Nanobody edits at a strand and its flanking helices on an Aquimarina flavodoxin family protein

The surface covered by the binder, on a flavodoxin family protein from Aquimarina, comprised a strand with its adjoining loop and neighboring helices. It offered exposed backbone groups, aromatic and aliphatic side chains, and charges of both signs. All structures and effects on binding described here were computed, and none was measured in a laboratory.

Target sequence: MKTVIILGSSNSSGHTKLLTDSIIRKANHPIDVINLNDYQINYFDYEHKNKNDDFLKIINKIVHDYDTFLFATPVYWYAMSGIMKVFFDRLTDIITIKKDLGKKLRGKNMAVATSSTGDHLNELFWLPFSKTAYYLGMDFLGGVHTLQNKKDDEDIEKILKLLNIPNLIESELLK

Starting nanobody (VHH) sequence: QVQLQESGGGLVQAGGSLRLSCAASGNNAYPAVMGWYRQAPGKEREFVAAIRFNGRTNYADSVKGRFTISRDNAKNTVYLQMNSLKPEDTAVYYCASIRLDYWGQGTQVTVSS

Modelled complex:
Amino acid sequence: MKTVIILGSSNSSGHTKLLTDSIIRKANHPIDVINLNDYQINYFDYEHKNKNDDFLKIINKIVHDYDTFLFATPVYWYAMSGIMKVFFDRLTDIITIKKDLGKKLRGKNMAVATSSTGDHLNELFWLPFSKTAYYLGMDFLGGVHTLQNKKDDEDIEKILKLLNIPNLIESELLK
Amino acid sequence: QVQLQESGGGLVQAGGSLRLSCAASGNNAYPAVMGWYRQAPGKEREFVAAIRFNGRTNYADSVKGRFTISRDNAKNTVYLQMNSLKPEDTAVYYCASIRLDYWGQGTQVTVSS
Repeated sequence: MKTVIILGSSNSSGHTKLLTDSIIRKANHPIDVINLNDYQINYFDYEHKNKNDDFLKIINKIVHDYDTFLFATPVYWYAMSGIMKVFFDRLTDIITIKKDLGKKLRGKNMAVATSSTGDHLNELFWLPFSKTAYYLGMDFLGGVHTLQNKKDDEDIEKILKLLNIPNLIESELLK
Repeated sequence: QVQLQESGGGLVQAGGSLRLSCAASGNNAYPAVMGWYRQAPGKEREFVAAIRFNGRTNYADSVKGRFTISRDNAKNTVYLQMNSLKPEDTAVYYCASIRLDYWGQGTQVTVSS
């Protein structure tokens, strides 16, 4: 079971990146990171003029190398970051021009970690993630929201719990 | 904090049916993997059933074919339909957010012979 963090922070502020770093530091297993800021991912285009940018390279890597994807994003205007949203919009490519890659997401796991300064998030924040996972045949494991101005050790432990249960089996469920 | 609220327990004769409900609410996490456990007097808590967000289910052998877990993802509510109840099904039934380790208060189910 291999996990990758897909980090979608546009920023120099570092809070979501710091959360990612803390998750990796506290994990008993290596967790890889793909920082979307390191890549050229252009807006979705119906004519697919951007098909040779970095989006399909990222998708090809994650479907072959990982079983679990943790999306890490700040909350911007009650939603995922713009760079994360561009990544999600581009998922249209793997259900149209690259269906073979899209099928390889079936049975994989999705989880979400998000951070913000205020405690104002509601259940609608999670909907784009849960519905996208469902549509792609992925298993949505859940999500955790952390507050940037508070100690987050308990939240990081909950995130690690999301990532460490590869399948529901009776012995794992009894714990 | 996430809160789990069970309902639907009660007293029923052997062979009867009950439907348990569990509503999840809260603001700091989304509990996508939900399940039911039960604890009879003098026994340890045991697994009953679980359901993933995609609808895939798991059951303890003792309830397979008699119990059905289902969910309403829009309401983040989980149901346990219990048919063909036996006196040995008597227990406190707990709803759980399995991956996030949240637990409800429990609801009593009593099956009389």

Numbering runs sequentially along each chain, with no antibody scheme applied; residues cited up to 113 are the binder's, and higher ones the target's. At the start, the binder's CDR1 loop formed backbone hydrogen bonds with the strand at Gly143 and His145. CDR2 met Ser130, Asp139 and Phe140, CDR3 lay along the helical stretch from Lys158 to Ile165, and framework Phe47 touched Leu173. Each trial was built on and compared with the best design so far, called the reference.

1. With Tyr30 to Phe in CDR1 and Leu100 to Trp in CDR3, the predicted association with the target seemed to deteriorate. Tyr30 had rested against target Trp126 and Phe140, and Leu100 against Leu162. The variant could not be placed reliably, so its contacts offered no explanation, and the loss of a hydroxyl could not be separated from the addition of a bulky indole. Neither edit was kept.

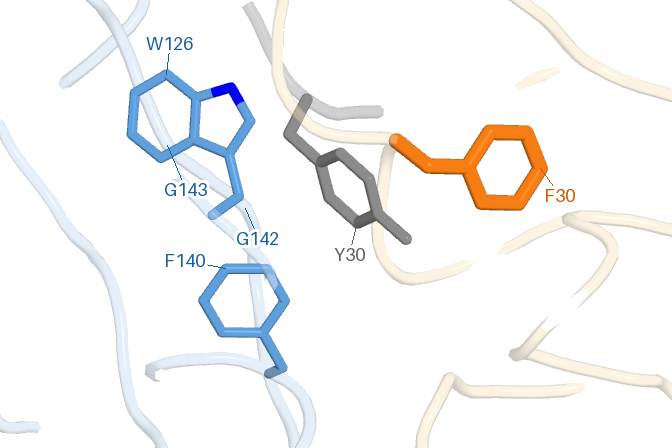
Tyr30 to Phe near target Trp126, Phe140 and Gly143, with the old side chain gray, the new one orange and target residues blue. In every panel, a dashed line is a polar contact in that particular model; the discussion ignores those that don't recur across predictions.

2. With Asn58 to Phe in CDR2 and Arg99 to Leu in CDR3, the modelled hold on the target was essentially unchanged. Phe58 reached target Glu170 and Leu173, where Asn58 had lacked a steady partner. Leu99 still touched Ile165 but gave up the arginine's hydrogen bonds and its packing against Leu141 and Leu162, and the binder shifted. Gains and losses may have cancelled, and the reference stayed.

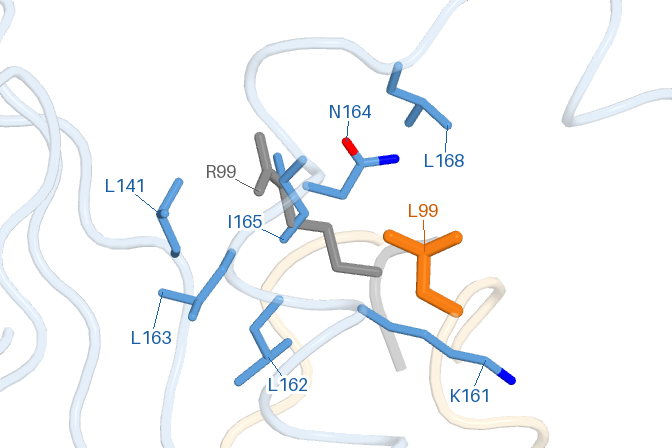
Arg99 to Leu near target Leu141, Leu162 and Ile165.

3. For the CDR1 variant with Ala29 to Asp and Val33 to Leu, binding was expected to be much stronger than the reference's. Both original residues had only grazed the target. In a shifted pose, Asp29 lay against Val144, hydrogen bonded to the His145 backbone and formed a salt bridge with Lys158, while the longer Leu33 reached Ile165. Either the new polar anchoring or the hydrophobic contact could have contributed, and both edits were carried forward.

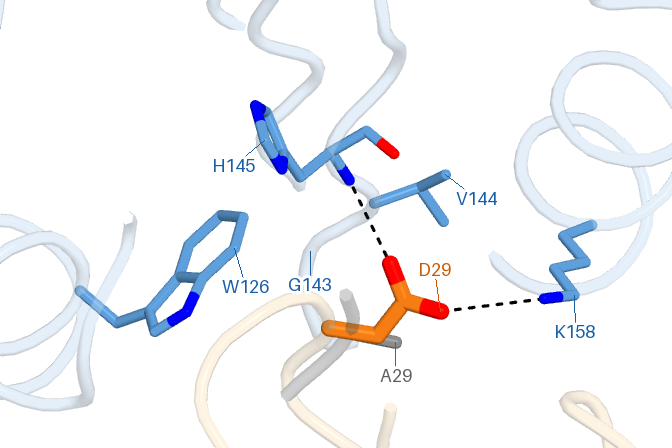
Ala29 to Asp near target Val144, His145 and Lys158.

4. Following Asp29 to Glu and Leu33 to Arg, the complex showed greatly impaired predicted binding. Glu29 kept the bridge to target Lys158 but lost the His145 hydrogen bond and approached the like-charged Asp155. Arg33 traded Ile165 for a salt bridge with Asp139, and the binder moved, taking Phe47 off Leu173 and Leu174. New charge pairs apparently did not repay the lost packing, and both edits were dropped.

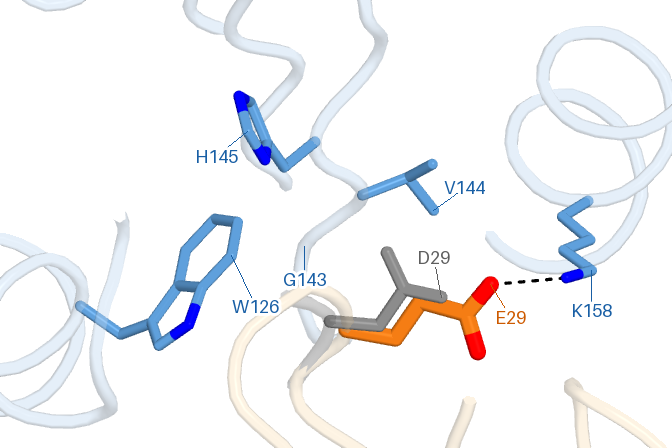
Asp29 to Glu near target Val144, His145 and Lys158.

5. If tested, Tyr30 to His with Ala32 to Thr was predicted to come out far behind the reference. These CDR1 residues had covered target Trp126, Phe140, Leu141 and Gly142. No dependable arrangement emerged for the variant, so it remained conjecture whether a more polar ring or a branched side chain beside the strand was responsible. The reference was retained.

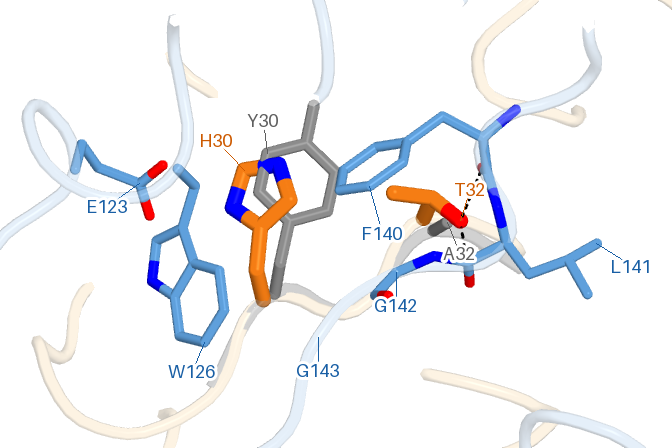
Tyr30 to His and Ala32 to Thr near target Trp126, Phe140 and Leu141.

6. With Arg99 to Ile, the computed association seemed to hold. Arg99 had hydrogen bonded to the backbone of target Lys161 and leaned on Lys161, Ile165 and Leu168, whereas Ile99 sat against Lys161, Leu162 and Ile165. Nonpolar packing therefore appeared able to replace a charged side chain here, but the edit was not adopted in this trial.

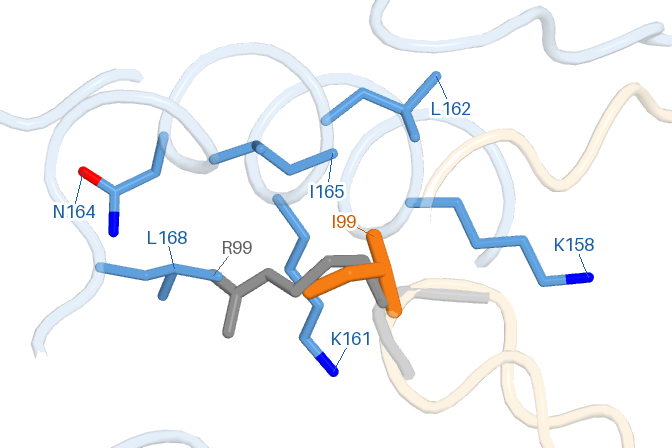
Arg99 to Ile near target Lys161, Leu162, Ile165 and Leu168.

7. With Ala32 to Gly and Arg99 to Ile, the predicted hold on the target tightened. Ala32 had merely rested on target Leu141, but Gly32 formed a backbone-to-backbone hydrogen bond with it. Ile99 repeated the contacts that had been neutral in trial 6, which pointed to the glycine, at least in this pairing. Removing the methyl group probably let the main chains approach each other. Both edits were carried forward, although Leu33 lost its contact with Ile165.

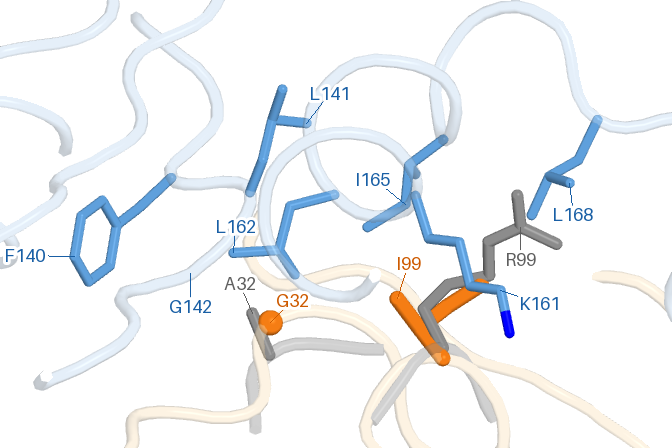
Arg99 to Ile and Ala32 to Gly near target Leu141, Lys161, Leu162 and Ile165.

8. For the variant with Asp29 to Glu and Tyr30 to Phe, binding was expected to be on par with the reference's. Phe30 preserved the tyrosine's contacts, suggesting that the hydroxyl was dispensable in this background. Glu29 again lost target His145 and neared Asp155 while bridging to Lys158. This tolerance cast suspicion on Trp100 and Arg33 in trials 1 and 4, although the reference had since changed. Neither edit was kept.

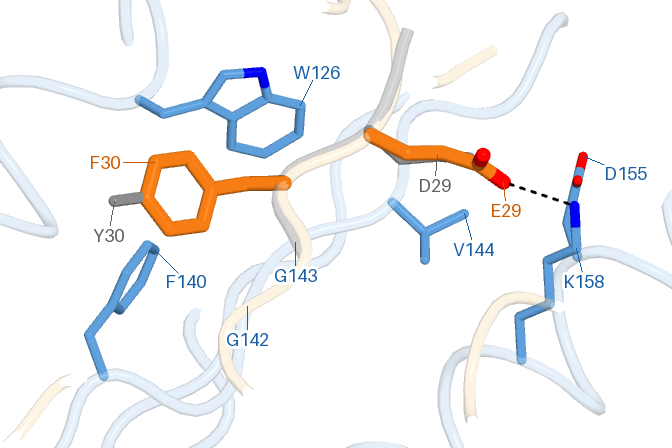
Tyr30 to Phe and Asp29 to Glu near target Trp126, Phe140, Asp155 and Lys158.

9. Following Asn28 to Thr and Tyr30 to Leu, the modelled complex showed severely impaired binding. Both CDR1 positions had paired with the target strand's backbone, at His145 and Gly143 respectively. Leucine may have been a poor substitute for a flat ring against Trp126 and Phe140, but the variant's placement was too uncertain to confirm this or to clear Thr28. Both edits were discarded.

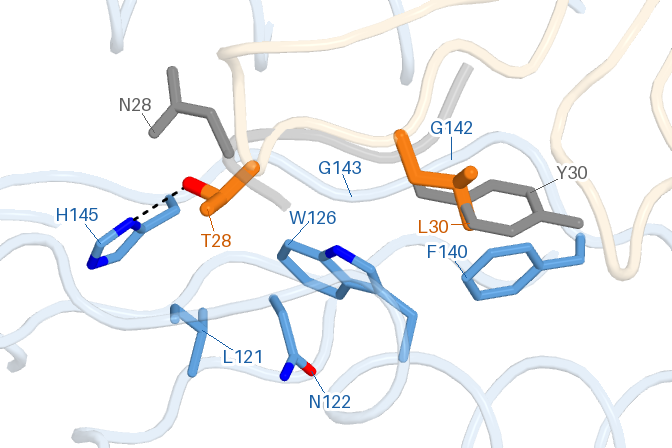
Tyr30 to Leu and Asn28 to Thr near target Trp126, Phe140, Gly143 and His145.

10. If tested, Asn28 to Ser with Leu100 to Val was expected to fall behind the reference. Ser28 touched target Leu121 but no longer paired with the His145 backbone, and the shorter Val100 kept Lys158 without reaching Leu162. Either loss might have outweighed the contacts gained by Asn27 and Leu33, and the reference stood.

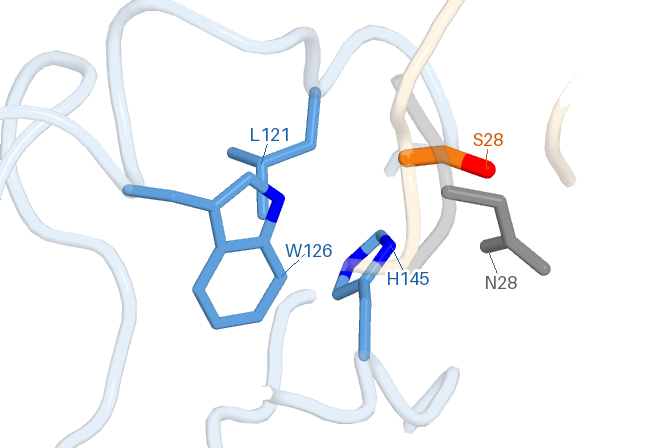
Asn28 to Ser near target Leu121, Trp126 and His145.

11. With Asn54 to His in CDR2, the predicted association seemed to weaken. His54 made the same packing contact and backbone hydrogen bond with target Asp139 as the asparagine had, so local contacts did not explain the result. Elsewhere, binder Ile98 left Leu173 and Arg52 gained a hydrogen bond to the Ile165 backbone. Asn54 was retained.

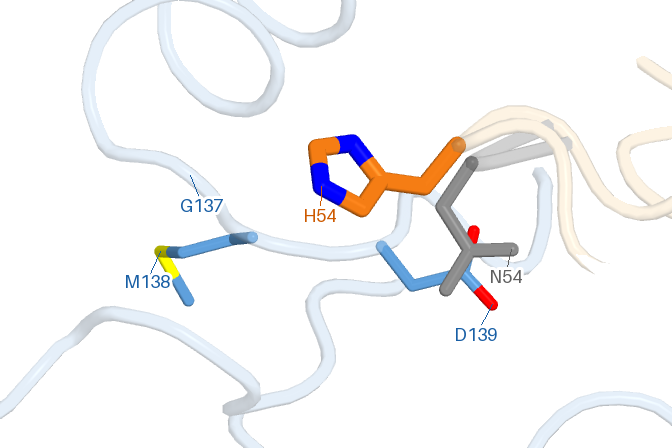
Asn54 to His near target Gly137, Met138 and Asp139.

12. With Gly26 to Asp in CDR1 and Asn58 to Asp in CDR2, the computed hold was about the same. Gly26 had only brushed target Glu123, and Asp26 found no lasting partner. Asp58 stayed on Leu173 but brought a negative charge near Glu170. The Asn28 bond to His145 and the Asp29 bridge to Lys158 lapsed, perhaps offset by new hydrogen bonds from Asn28 to Leu121 and from Leu100 to Lys158. The edits were not adopted.

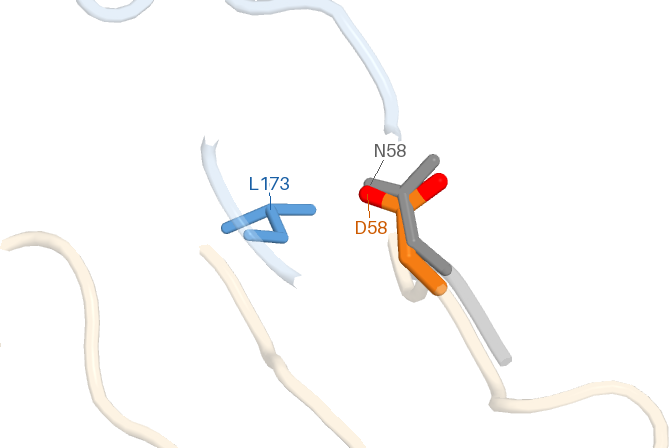
Asn58 to Asp near target Leu173.

13. For the variant with Asp29 to Thr and Asn58 to Trp, binding was expected to be much weaker than the reference's. The uncharged Thr29 lost the links to target His145 and Lys158 and made only glancing contact, while Trp58 spread over Glu170 as well as Leu173. Loss of the carboxylate was a plausible cause, although the bulky tryptophan was not tested alone. Neither edit was kept.

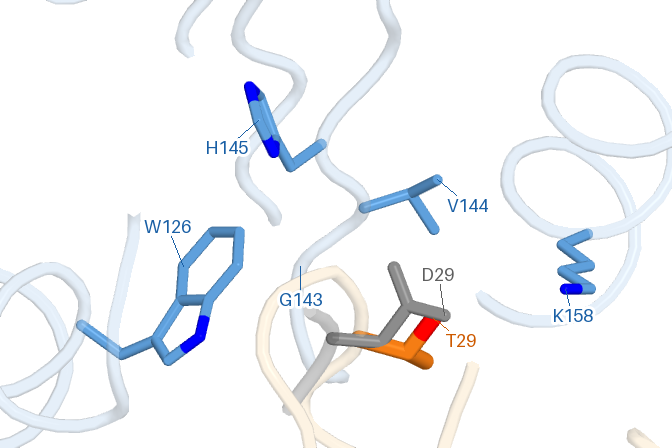
Asp29 to Thr near target Val144, His145 and Lys158.

14. Following Asn27 to Met in CDR1, the complex showed improved predicted binding. Asn27 had lain against target Asn122 and Glu123; Met27 kept Glu123 and added a backbone hydrogen bond to Trp126. The flexible, nonpolar side chain may have seated the loop more favorably. As in trial 12, Leu100 gained a backbone hydrogen bond to Lys158 while the Asn28 bond to His145 and the Asp29 salt bridge lapsed, so neither lost link appeared essential. The edit was carried forward.

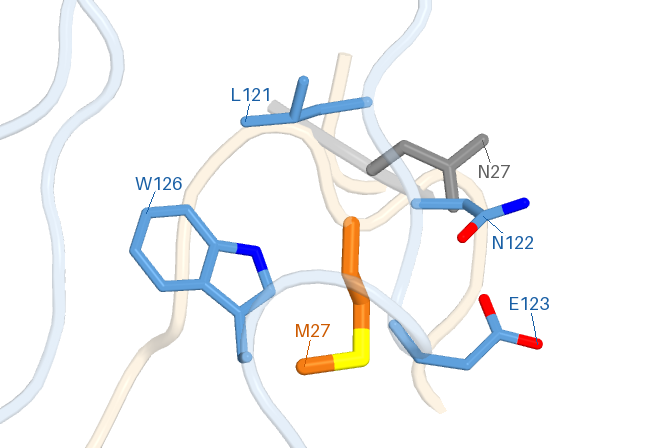
Asn27 to Met near target Asn122, Glu123 and Trp126.

15. If tested, Phe53 to Leu with Tyr59 to Phe, both in CDR2, was predicted to finish far behind the reference. Phe53 had spanned target Ser130, Tyr134, Asp139 and Phe140, whereas Leu53 reached only Phe140, and the Gly32 bond to Leu141 also disappeared. Position 59 hardly met Glu170 with either side chain, making the missing ring at 53 the likelier, though unproven, cause. Both edits were dropped.

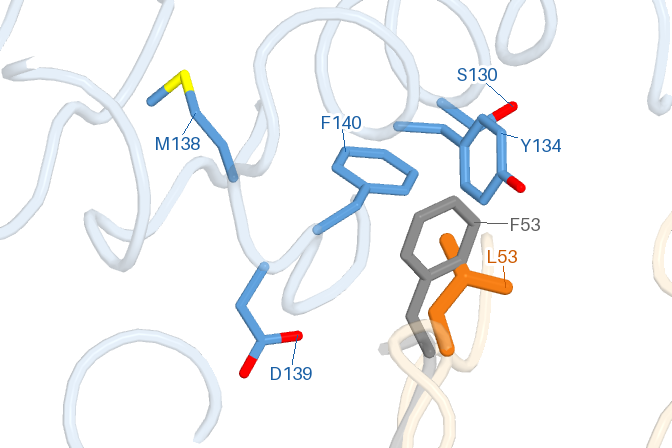
Phe53 to Leu near target Ser130, Tyr134, Asp139 and Phe140.

16. With Asp29 to Ser in CDR1 and Arg52 to Asp in CDR2, the modelled association seemed to deteriorate sharply. Ser29 preserved the hydrogen bond to target His145, but Asp52 lost the salt bridge with Asp139 and scarcely reached Ile165. The binder shifted, parting Gly32 from Leu141, and framework Tyr37 and Phe47 from Leu173. Charge reversal beside an acidic partner was a reasonable explanation, though a contribution from Ser29 could not be excluded. The reference was retained.

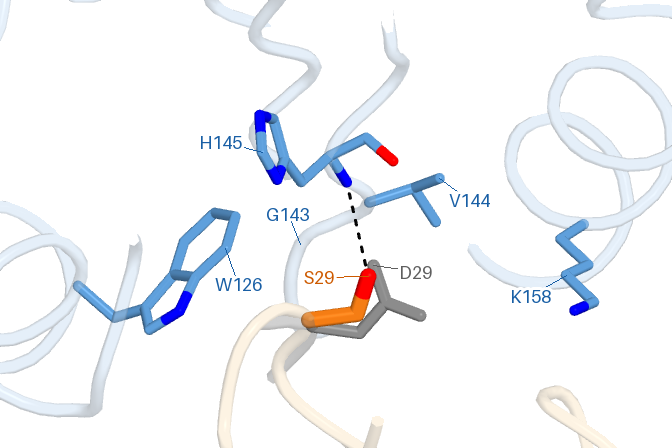
Asp29 to Ser near target Val144, His145 and Lys158.

The best design overall was that of trial 14, which carried Asn27 to Met, Ala29 to Asp, Ala32 to Gly, Val33 to Leu and Arg99 to Ile. Its interface was modelled with confidence, and its predicted binding was far better than the starting design's.

Final sequence: QVQLQESGGGLVQAGGSLRLSCAASGMNDYPGLMGWYRQAPGKEREFVAAIRFNGRTNYADSVKGRFTISRDNAKNTVYLQMNSLKPEDTAVYYCASIILDYWGQGTQVTVSS

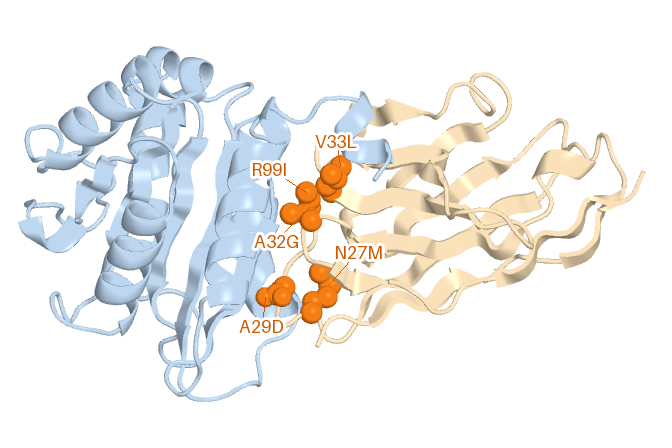
The whole final complex, with the target pale blue, the binder pale orange and side chains that differ from the start as orange spheres.

The predictions favored a CDR1 that followed the target strand closely, hydrogen bonding to the backbone of Leu141, Gly143 and His145. This went with methionine at binder position 27, an acidic residue at 29, tyrosine or, in one background, phenylalanine at 30 against Trp126 and Phe140, glycine at 32 and leucine at 33. In CDR2 they favored Arg52 and Asn54 at target Asp139, with the Phe53 ring against Tyr134 and Phe140. Nonpolar residues covered the helices: Ile99, where arginine had served equally well, and Leu100 around Leu162, and Phe47, Ala50 and Ile98 around Leu173.

The predictions disfavored histidine at 54, as well as variants carrying serine or threonine at 28 or 29, histidine or leucine at 30, threonine at 32, arginine at 33, aspartate at 52, leucine at 53, tryptophan at 58, or valine or tryptophan at 100. Apart from His54, these came in paired edits, so each was a reason for caution and not an isolated cause.